Target, a type II toxin-antitoxin system RelE/ParE family toxin from Alphaproteobacteria: MRLRYRAQALADIDAIQQYLDERSPSGAHSVVRAIYASIQLIAEHPLSYQRTDDPEIRVHAVRRYRYRIFYSVTGDTVEIVHVRHTARRPWAGEQTGGGTA

Starting binder, a nanobody (VHH) of 118 residues: QVQLQESGGGLVQAGGSLRLSCAASGYTSSLNVMGWYRQAPGKEREFVAAIIIFGATNYADSVKGRFTISRDNAKNTVYLQMNSLKPEDTAVYYCAASKRFLGGFDYWGQGTQVTVSS

Predicted structure:
Amino acid sequence: MRLRYRAQALADIDAIQQYLDERSPSGAHSVVRAIYASIQLIAEHPLSYQRTDDPEIRVHAVRRYRYRIFYSVTGDTVEIVHVRHTARRPWAGEQTGGGTA
Amino acid sequence: QVQLQESGGGLVQAGGSLRLSCAASGYTSSLNVMGWYRQAPGKEREFVAAIIIFGATNYADSVKGRFTISRDNAKNTVYLQMNSLKPEDTAVYYCAASKRFLGGFDYWGQGTQVTVSS
């Protein structure tokens, strides 16, 4: 599969990295590497991940870092569309089952 | 604090090949873009090639098909394989890098001379 990067996706990653560099440069490095690894998984398994409400857009959850990569598949091309921090309140949803004493 | 060190320049006959290298040091975050610019005497510095950390490349029209940019992410080193060299490729070649995908280049090397004799 060929990879393409929408300008917005690159801008998203720039914003993430800038935010993290100000707080944890080593953390920023780790997140960029995790995004890179996830993009490789998408390229290898482009149809394996869940569709969004937009049927042309799929989503891959980046492990350990609460980021999601939004992408589309057209022919032999995978286009990376967005990279976003999950805004959903996983604390609230995960709290129903995840509290510790 | 990022430092870029170019190597591999020199004198070569027209039709020949050279491989430039640029090693980055002193960084604490990813160098998302690395690339090459060149400046011939009496001319403005011009874009040659760039590569992002994910592997996508972009080339100036004047070098497409003759030059190949690549990078080793583990070493933060970028390479420019220059084939089928022409006298008009004679220039000082500068390595450039950025921590961001978009915007300008933040870091520049000192340059390495490439001279192509006819």

The site is a largely helical face of the toxin, bordered by a strand that carries Tyr5. In the starting complex, the nanobody's CDR1 contributes Asn32, which hydrogen bonds to target Gln17. From CDR2, Ile52 and Phe54 lie against target Tyr5, with Phe54 also reaching Ile13, Tyr36 and Ile39. From CDR3, Arg100, Phe101 and Leu102 cover the target helix between Leu10 and Asp14.

All structures and binding effects described here are computed, not measured. Residues are numbered sequentially along each chain, without an antibody numbering scheme. Every swap is made in the binder and compared with the current lead, the best design up to that round.

Round 1 makes the CDR3 swap F101T and gives a large predicted loss. Binder Phe101 rests on target Leu10, Ile13 and Asp14, and its backbone hydrogen bonds to Asp14. With threonine, the complex cannot be modelled with confidence. A short, partly polar side chain probably leaves bare the hydrophobic surface that the ring covers.

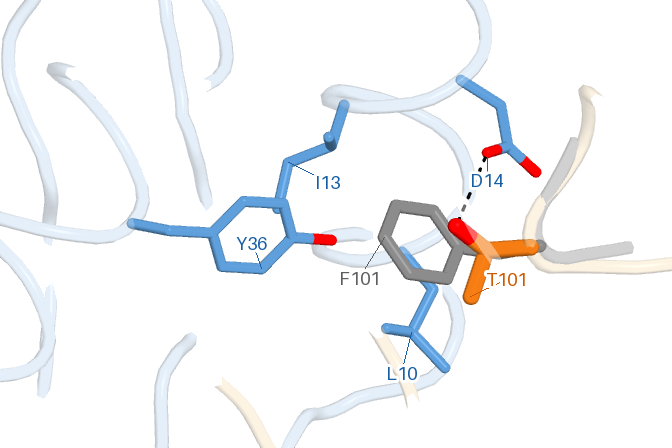
F101T beside target Leu10, Ile13, Asp14 and Tyr36, with the old side chain in gray, the new one in orange and target residues in blue. Throughout, dashed lines are the polar contacts of just the one model drawn; the description keeps to bonds found in a majority of the models.

In round 2, N32S in CDR1 yields a poorer predicted binder. The amide of binder Asn32 hydrogen bonds to target Gln17, whereas the serine variant has no reliable placement on the toxin. Serine can also form hydrogen bonds, but it may be too short to make this one.

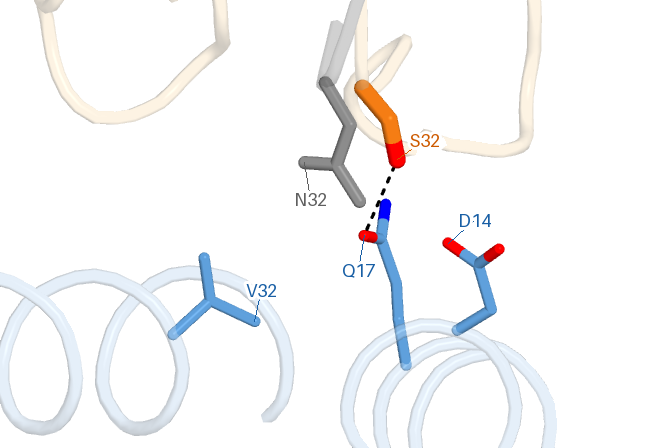
N32S with target Asp14, Gln17 and Val32.

Round 3 combines S29K in CDR1 with S98G in CDR3, for a predicted gain. Neither of the binder's original serines holds a steady contact with the toxin. The new Lys29 lies against target His29, extending the interface, while Gly98 makes no lasting contact either. The lysine offers the visible explanation, but glycine could alter how CDR3 bends, so the gain belongs to the pair. Both swaps enter the current lead.

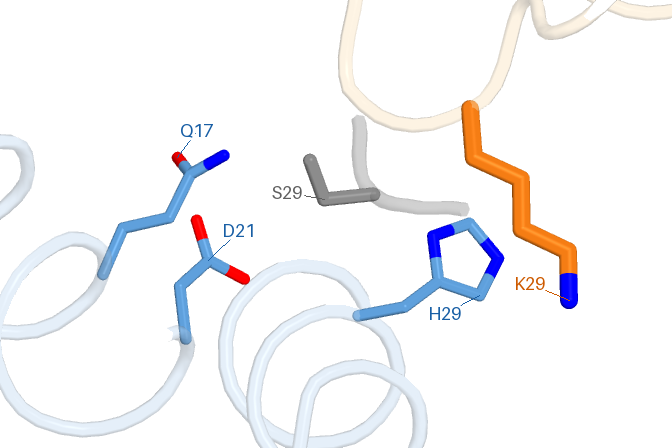
S29K with target Gln17, Asp21 and His29.

Round 4 pairs I52V and I53Y in CDR2, and the result is a much poorer predicted binder. In the current lead, binder Ile52 sits against target Tyr5 and binder Ile53 only grazes target Tyr36. The double variant has no dependable bound structure. One side chain shrinks while its neighbour grows, and this round alone cannot separate their effects.

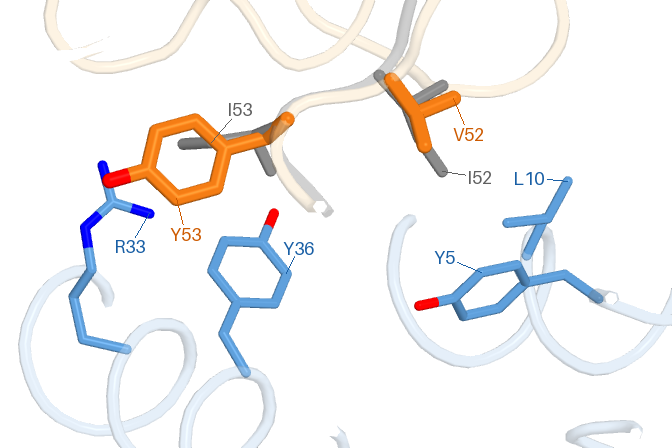
I52V and I53Y with target Tyr5, Leu10, Arg33 and Tyr36.

A large predicted loss follows N32K in round 5. Lysine replaces the asparagine amide that bonds to target Gln17, and the model no longer settles on a binding arrangement. Its flexible chain and terminal amine may be a poor substitute for a flat group with several hydrogen-bonding directions.

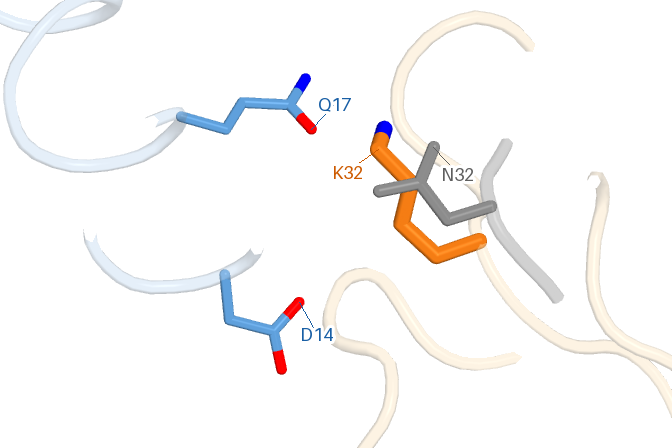
N32K with target Asp14 and Gln17.

Round 6 tests F54D in CDR2, which produces a large predicted loss. Binder Phe54 nestles among target Tyr5, Ile13, Tyr36 and Ile39, and the aspartate variant cannot be placed with any certainty. The likely cost is twofold: the ring's packing disappears, and a carboxylate that favors water faces aromatic and aliphatic side chains.

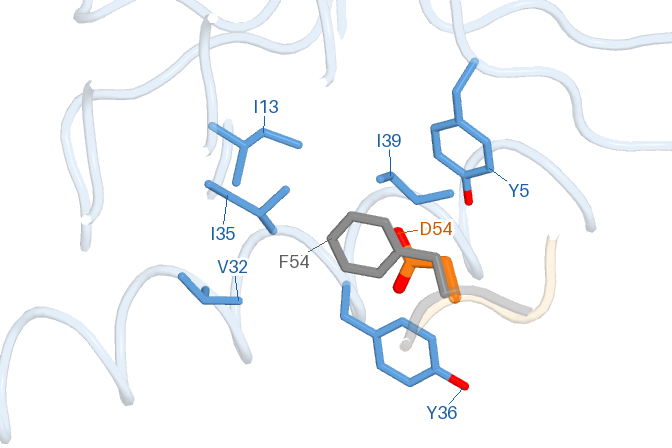
F54D, laid onto the earlier design's pose, with target Tyr5, Ile13, Val32, Tyr36 and Ile39.

In round 7, I53Y on its own gives a better predicted binder. Where isoleucine only brushes target Tyr36, binder Tyr53 packs against both Tyr36 and Val32 of the target. The longer, flat side chain appears to cover surface that isoleucine cannot reach. This result also points to I52V as the source of the loss in round 4, at least alongside Tyr53, perhaps because valine falls short of target Tyr5. I53Y joins the current lead.

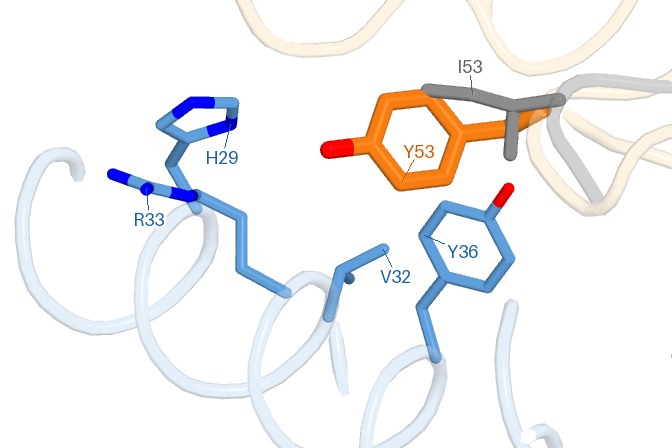
I53Y with target His29, Val32, Arg33 and Tyr36.

Round 8 introduces A56S in CDR2 and L102S in CDR3, at a large predicted loss. Binder residue 56 touches target Tyr5 whether it is alanine or serine. Binder Ser102 keeps the backbone hydrogen bond to target Asp14 and adds another bond to that residue, but gives up the leucine's packing on target Leu10 and Ala11. The added polar contact seems not to repay the lost hydrophobic cover, although neither swap is tested separately.

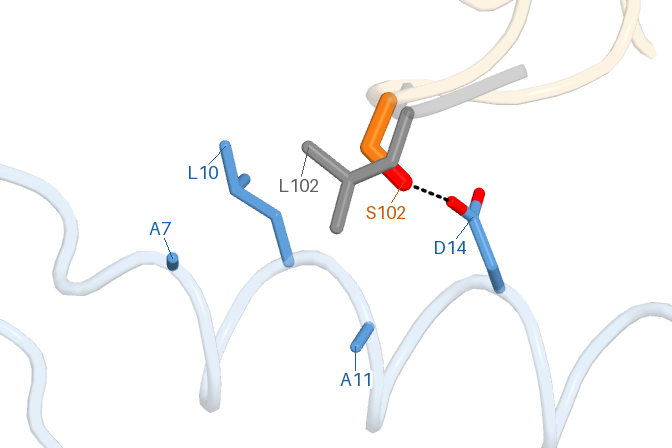
L102S with target Ala7, Leu10, Ala11 and Asp14.

With F101A, round 9 yields a much poorer predicted binder. Alanine removes the ring that lies over target Leu10 and Ile13, and no trustworthy complex emerges. Because alanine is nonpolar, this suggests that the loss with threonine reflects missing bulk and not just an unwelcome hydroxyl.

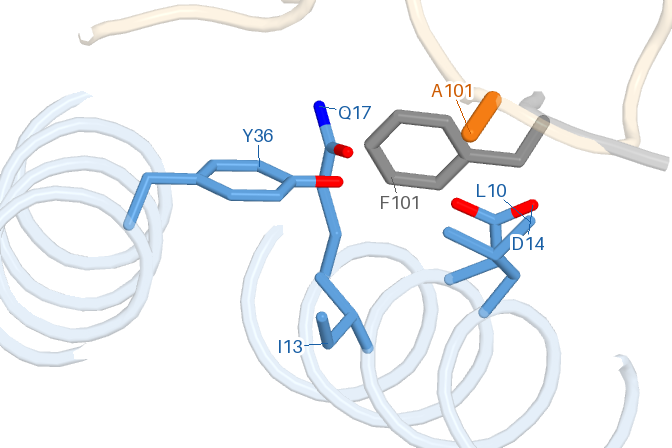
F101A with target Leu10, Ile13, Asp14, Gln17 and Tyr36.

Round 10 makes the swap N32R and brings a predicted gain. In the current lead, binder Asn32 hydrogen bonds to target Asp14 and Gln17. Arginine gives up the Asp14 bond, keeps one to Gln17, adds one to His29, and lies along target Gln17 and Val32. Elsewhere, binder Tyr53 gains packing on target His29, and the backbone of binder Lys99 bonds to target Gln17.

Positive charge alone is an unlikely explanation, given the loss with lysine, although that swap was made before Tyr53 was present. Arginine's flat guanidinium group may be better able to bridge separate hydrogen-bond partners. N32R is carried into the current lead.

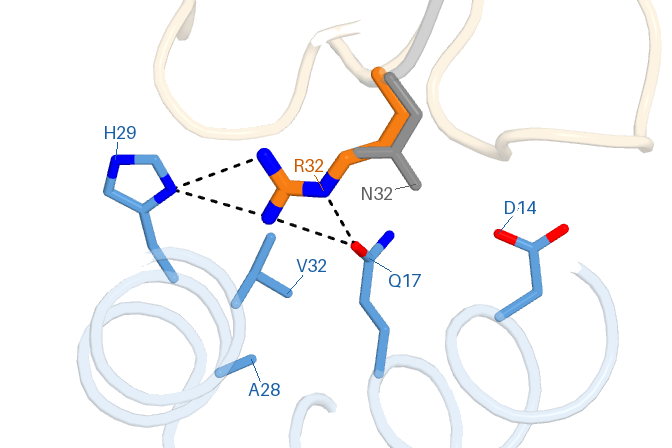
N32R with target Asp14, Gln17, Ala28, His29 and Val32.

In round 11, K99N in CDR3 leaves predicted binding essentially unchanged. Binder residue 99 meets target Gln17 through its backbone, and asparagine preserves that hydrogen bond, which probably explains the tolerance. Binder Tyr53 loses its contact with target His29 at no evident cost. The current lead retains Lys99.

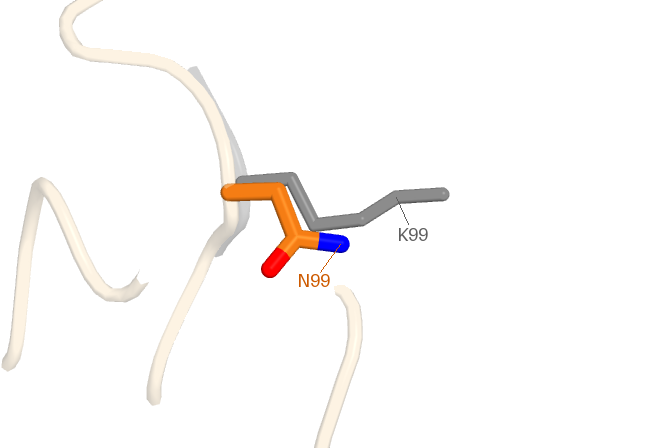
K99N, with no target residue close enough to be drawn.

Round 12 combines R32F and F54D and gives a large predicted loss. Phenylalanine cannot make the hydrogen bonds of binder Arg32 to target Gln17 and His29. Aspartate removes the ring of binder Phe54, which by now also contacts target Leu10 and Val32. The variant's position on the toxin is left uncertain. Since F54D alone caused a large loss in an earlier lead, little can be concluded about R32F itself.

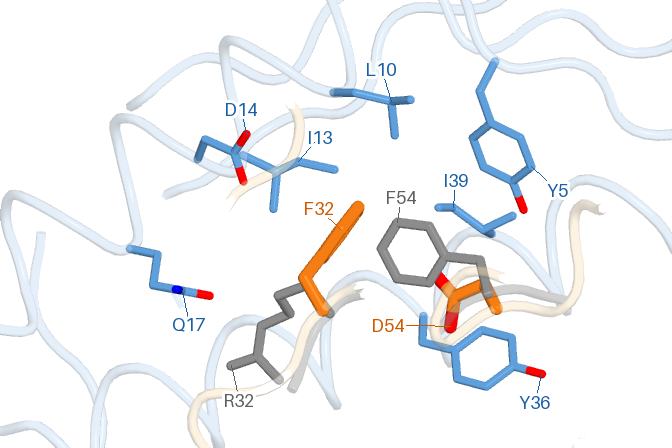
R32F and F54D, laid onto the earlier design's pose, with target Tyr5, Leu10, Ile13, Asp14, Gln17, Tyr36 and Ile39.

The I52L variant of round 13 is a much poorer predicted binder. Leucine has the same size as isoleucine but branches farther from the backbone, and it packs against target Leu10 instead of Tyr5. Together with the valine result, this suggests that binder position 52 needs both the length and the shape of isoleucine to meet Tyr5.

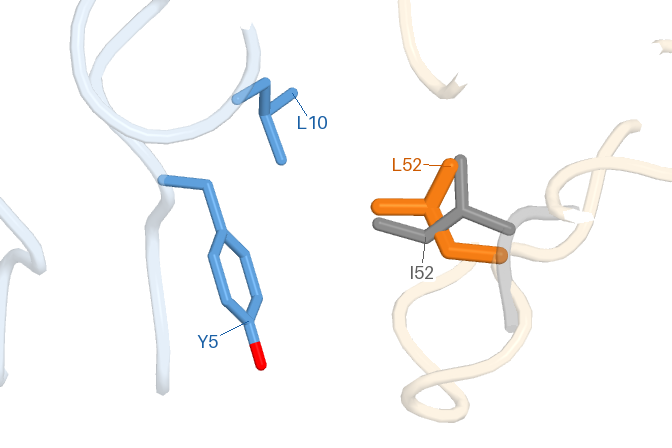
I52L with target Tyr5 and Leu10.

Round 14 tries Y53W, and the outcome is a large predicted loss. Binder Tyr53 fits against target His29, Val32 and Tyr36, while the tryptophan variant gives no convincing bound model. The gain from isoleucine to tyrosine therefore does not extend to a still larger side chain. The fused rings may be too wide for this space.

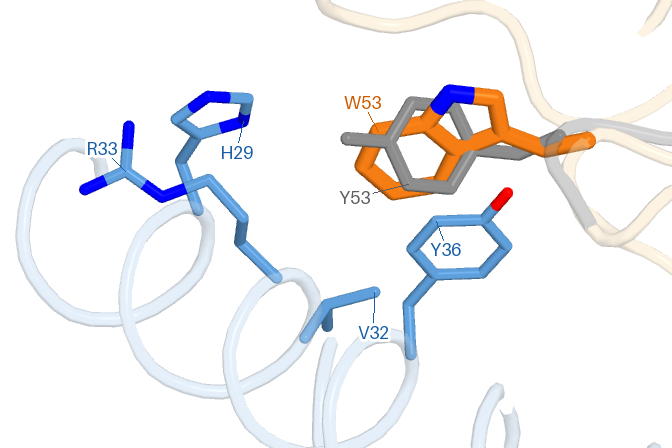
Y53W with target His29, Val32, Arg33 and Tyr36.

In round 15, the CDR3 swap R100S gives a poorer predicted binder. In the current lead, binder Arg100 runs along target Asp14 and Gln18 and forms a salt bridge with Asp21. Serine only skims target Asp14 and Gln17. Binder Phe54 picks up a contact with target Ile35, but this apparently does not offset the lost reach and charge pairing on an acidic stretch of helix.

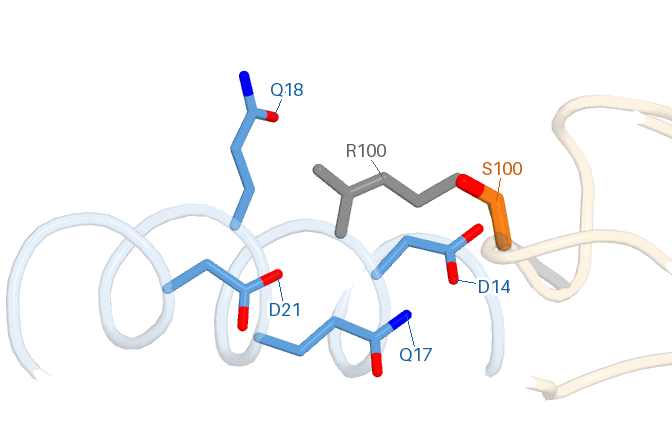
R100S with target Asp14, Gln17, Gln18 and Asp21.

Round 16 joins K29S to F101L, with a large predicted loss. The first swap restores the starting serine where binder Lys29 now both packs against target His29 and bonds to it through the backbone. The second removes the ring over target Leu10 and Ile13. No reliable complex is obtained, and either change could be responsible on this evidence.

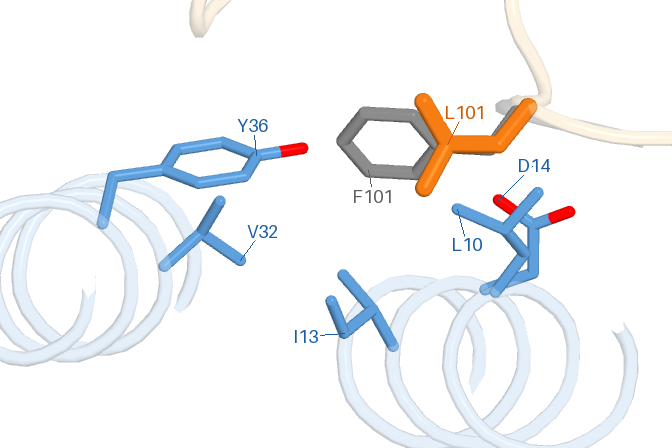
F101L with target Leu10, Ile13, Asp14, Val32 and Tyr36.

Made alone in round 17, F101L also gives a much poorer predicted binder. Even with binder Lys29 in place, the nanobody has no well-defined position on the toxin. This swap is thus enough to account for round 16, leaving the effect of K29S unresolved. Leucine is hydrophobic and fairly large, so the surface at target Leu10 and Ile13 seems to call specifically for a broad, flat ring.

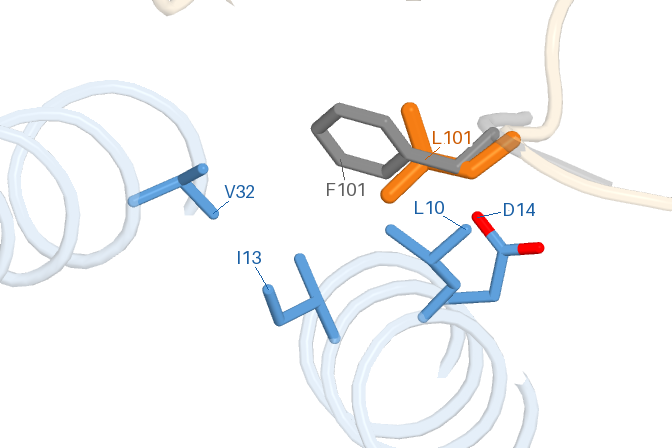
F101L with target Leu10, Ile13, Asp14 and Val32.

Round 18 makes the swap F101N and incurs a large predicted loss. Binder Asn101 still touches target Leu10 and Asp14, keeps the backbone bond to Asp14 and adds a further hydrogen bond to it. However, the contact with target Ile13 is gone, and binder Lys29 and Arg32 both lose their hydrogen bonds to target His29. As in round 8, an extra bond to Asp14 does not appear to make up for lost hydrophobic packing.

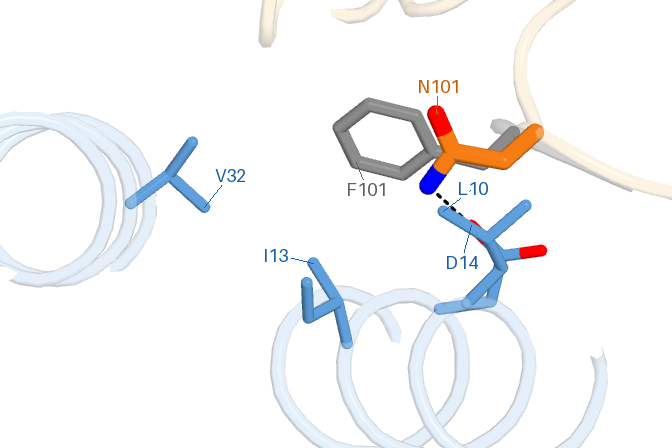
F101N with target Leu10, Ile13, Asp14 and Val32.

The best design overall is the lead established in round 10, carrying S29K, N32R, I53Y and S98G. It is a much better predicted binder than the starting nanobody, and its interface is modelled with confidence.

Final sequence: QVQLQESGGGLVQAGGSLRLSCAASGYTKSLRVMGWYRQAPGKEREFVAAIIYFGATNYADSVKGRFTISRDNAKNTVYLQMNSLKPEDTAVYYCAAGKRFLGGFDYWGQGTQVTVSS

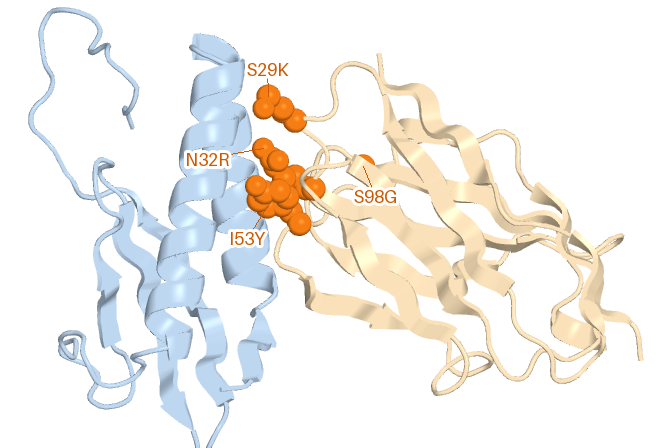
The whole final complex, with the target in pale blue, the binder in pale orange and the side chains that differ from the start as orange spheres.

Against this target, the predictions favor a closely fitted hydrophobic core. Binder Phe54 lies among target Tyr5, Leu10, Ile13, Val32, Tyr36 and Ile39, and binder Phe101 covers target Leu10 and Ile13. Around these rings, the preferred binder residues are isoleucine at 52 against target Tyr5 and tyrosine at 53 against target Val32 and Tyr36. Leucine at 102, over target Leu10 and Ala11, is probably also worth keeping.

At the polar edge, the predictions favor long side chains suited to their partners. Binder Arg32 bridges target Gln17 and His29, and binder Arg100 pairs with target Asp21. Binder Lys29 adds contact with target His29, though its benefit is seen only together with Gly98. The CDR3 backbone supplies hydrogen bonds to target Asp14 and Gln17, and binder position 99 accepts either lysine or asparagine.

The changes to avoid in the binder, according to the predictions, are smaller or polar replacements for Phe101, a negative charge at 54, tryptophan at 53, serine or lysine at 32, and serine at 100. Even conservative swaps at 52 are disfavored, as is trading hydrophobic packing for another hydrogen bond to target Asp14.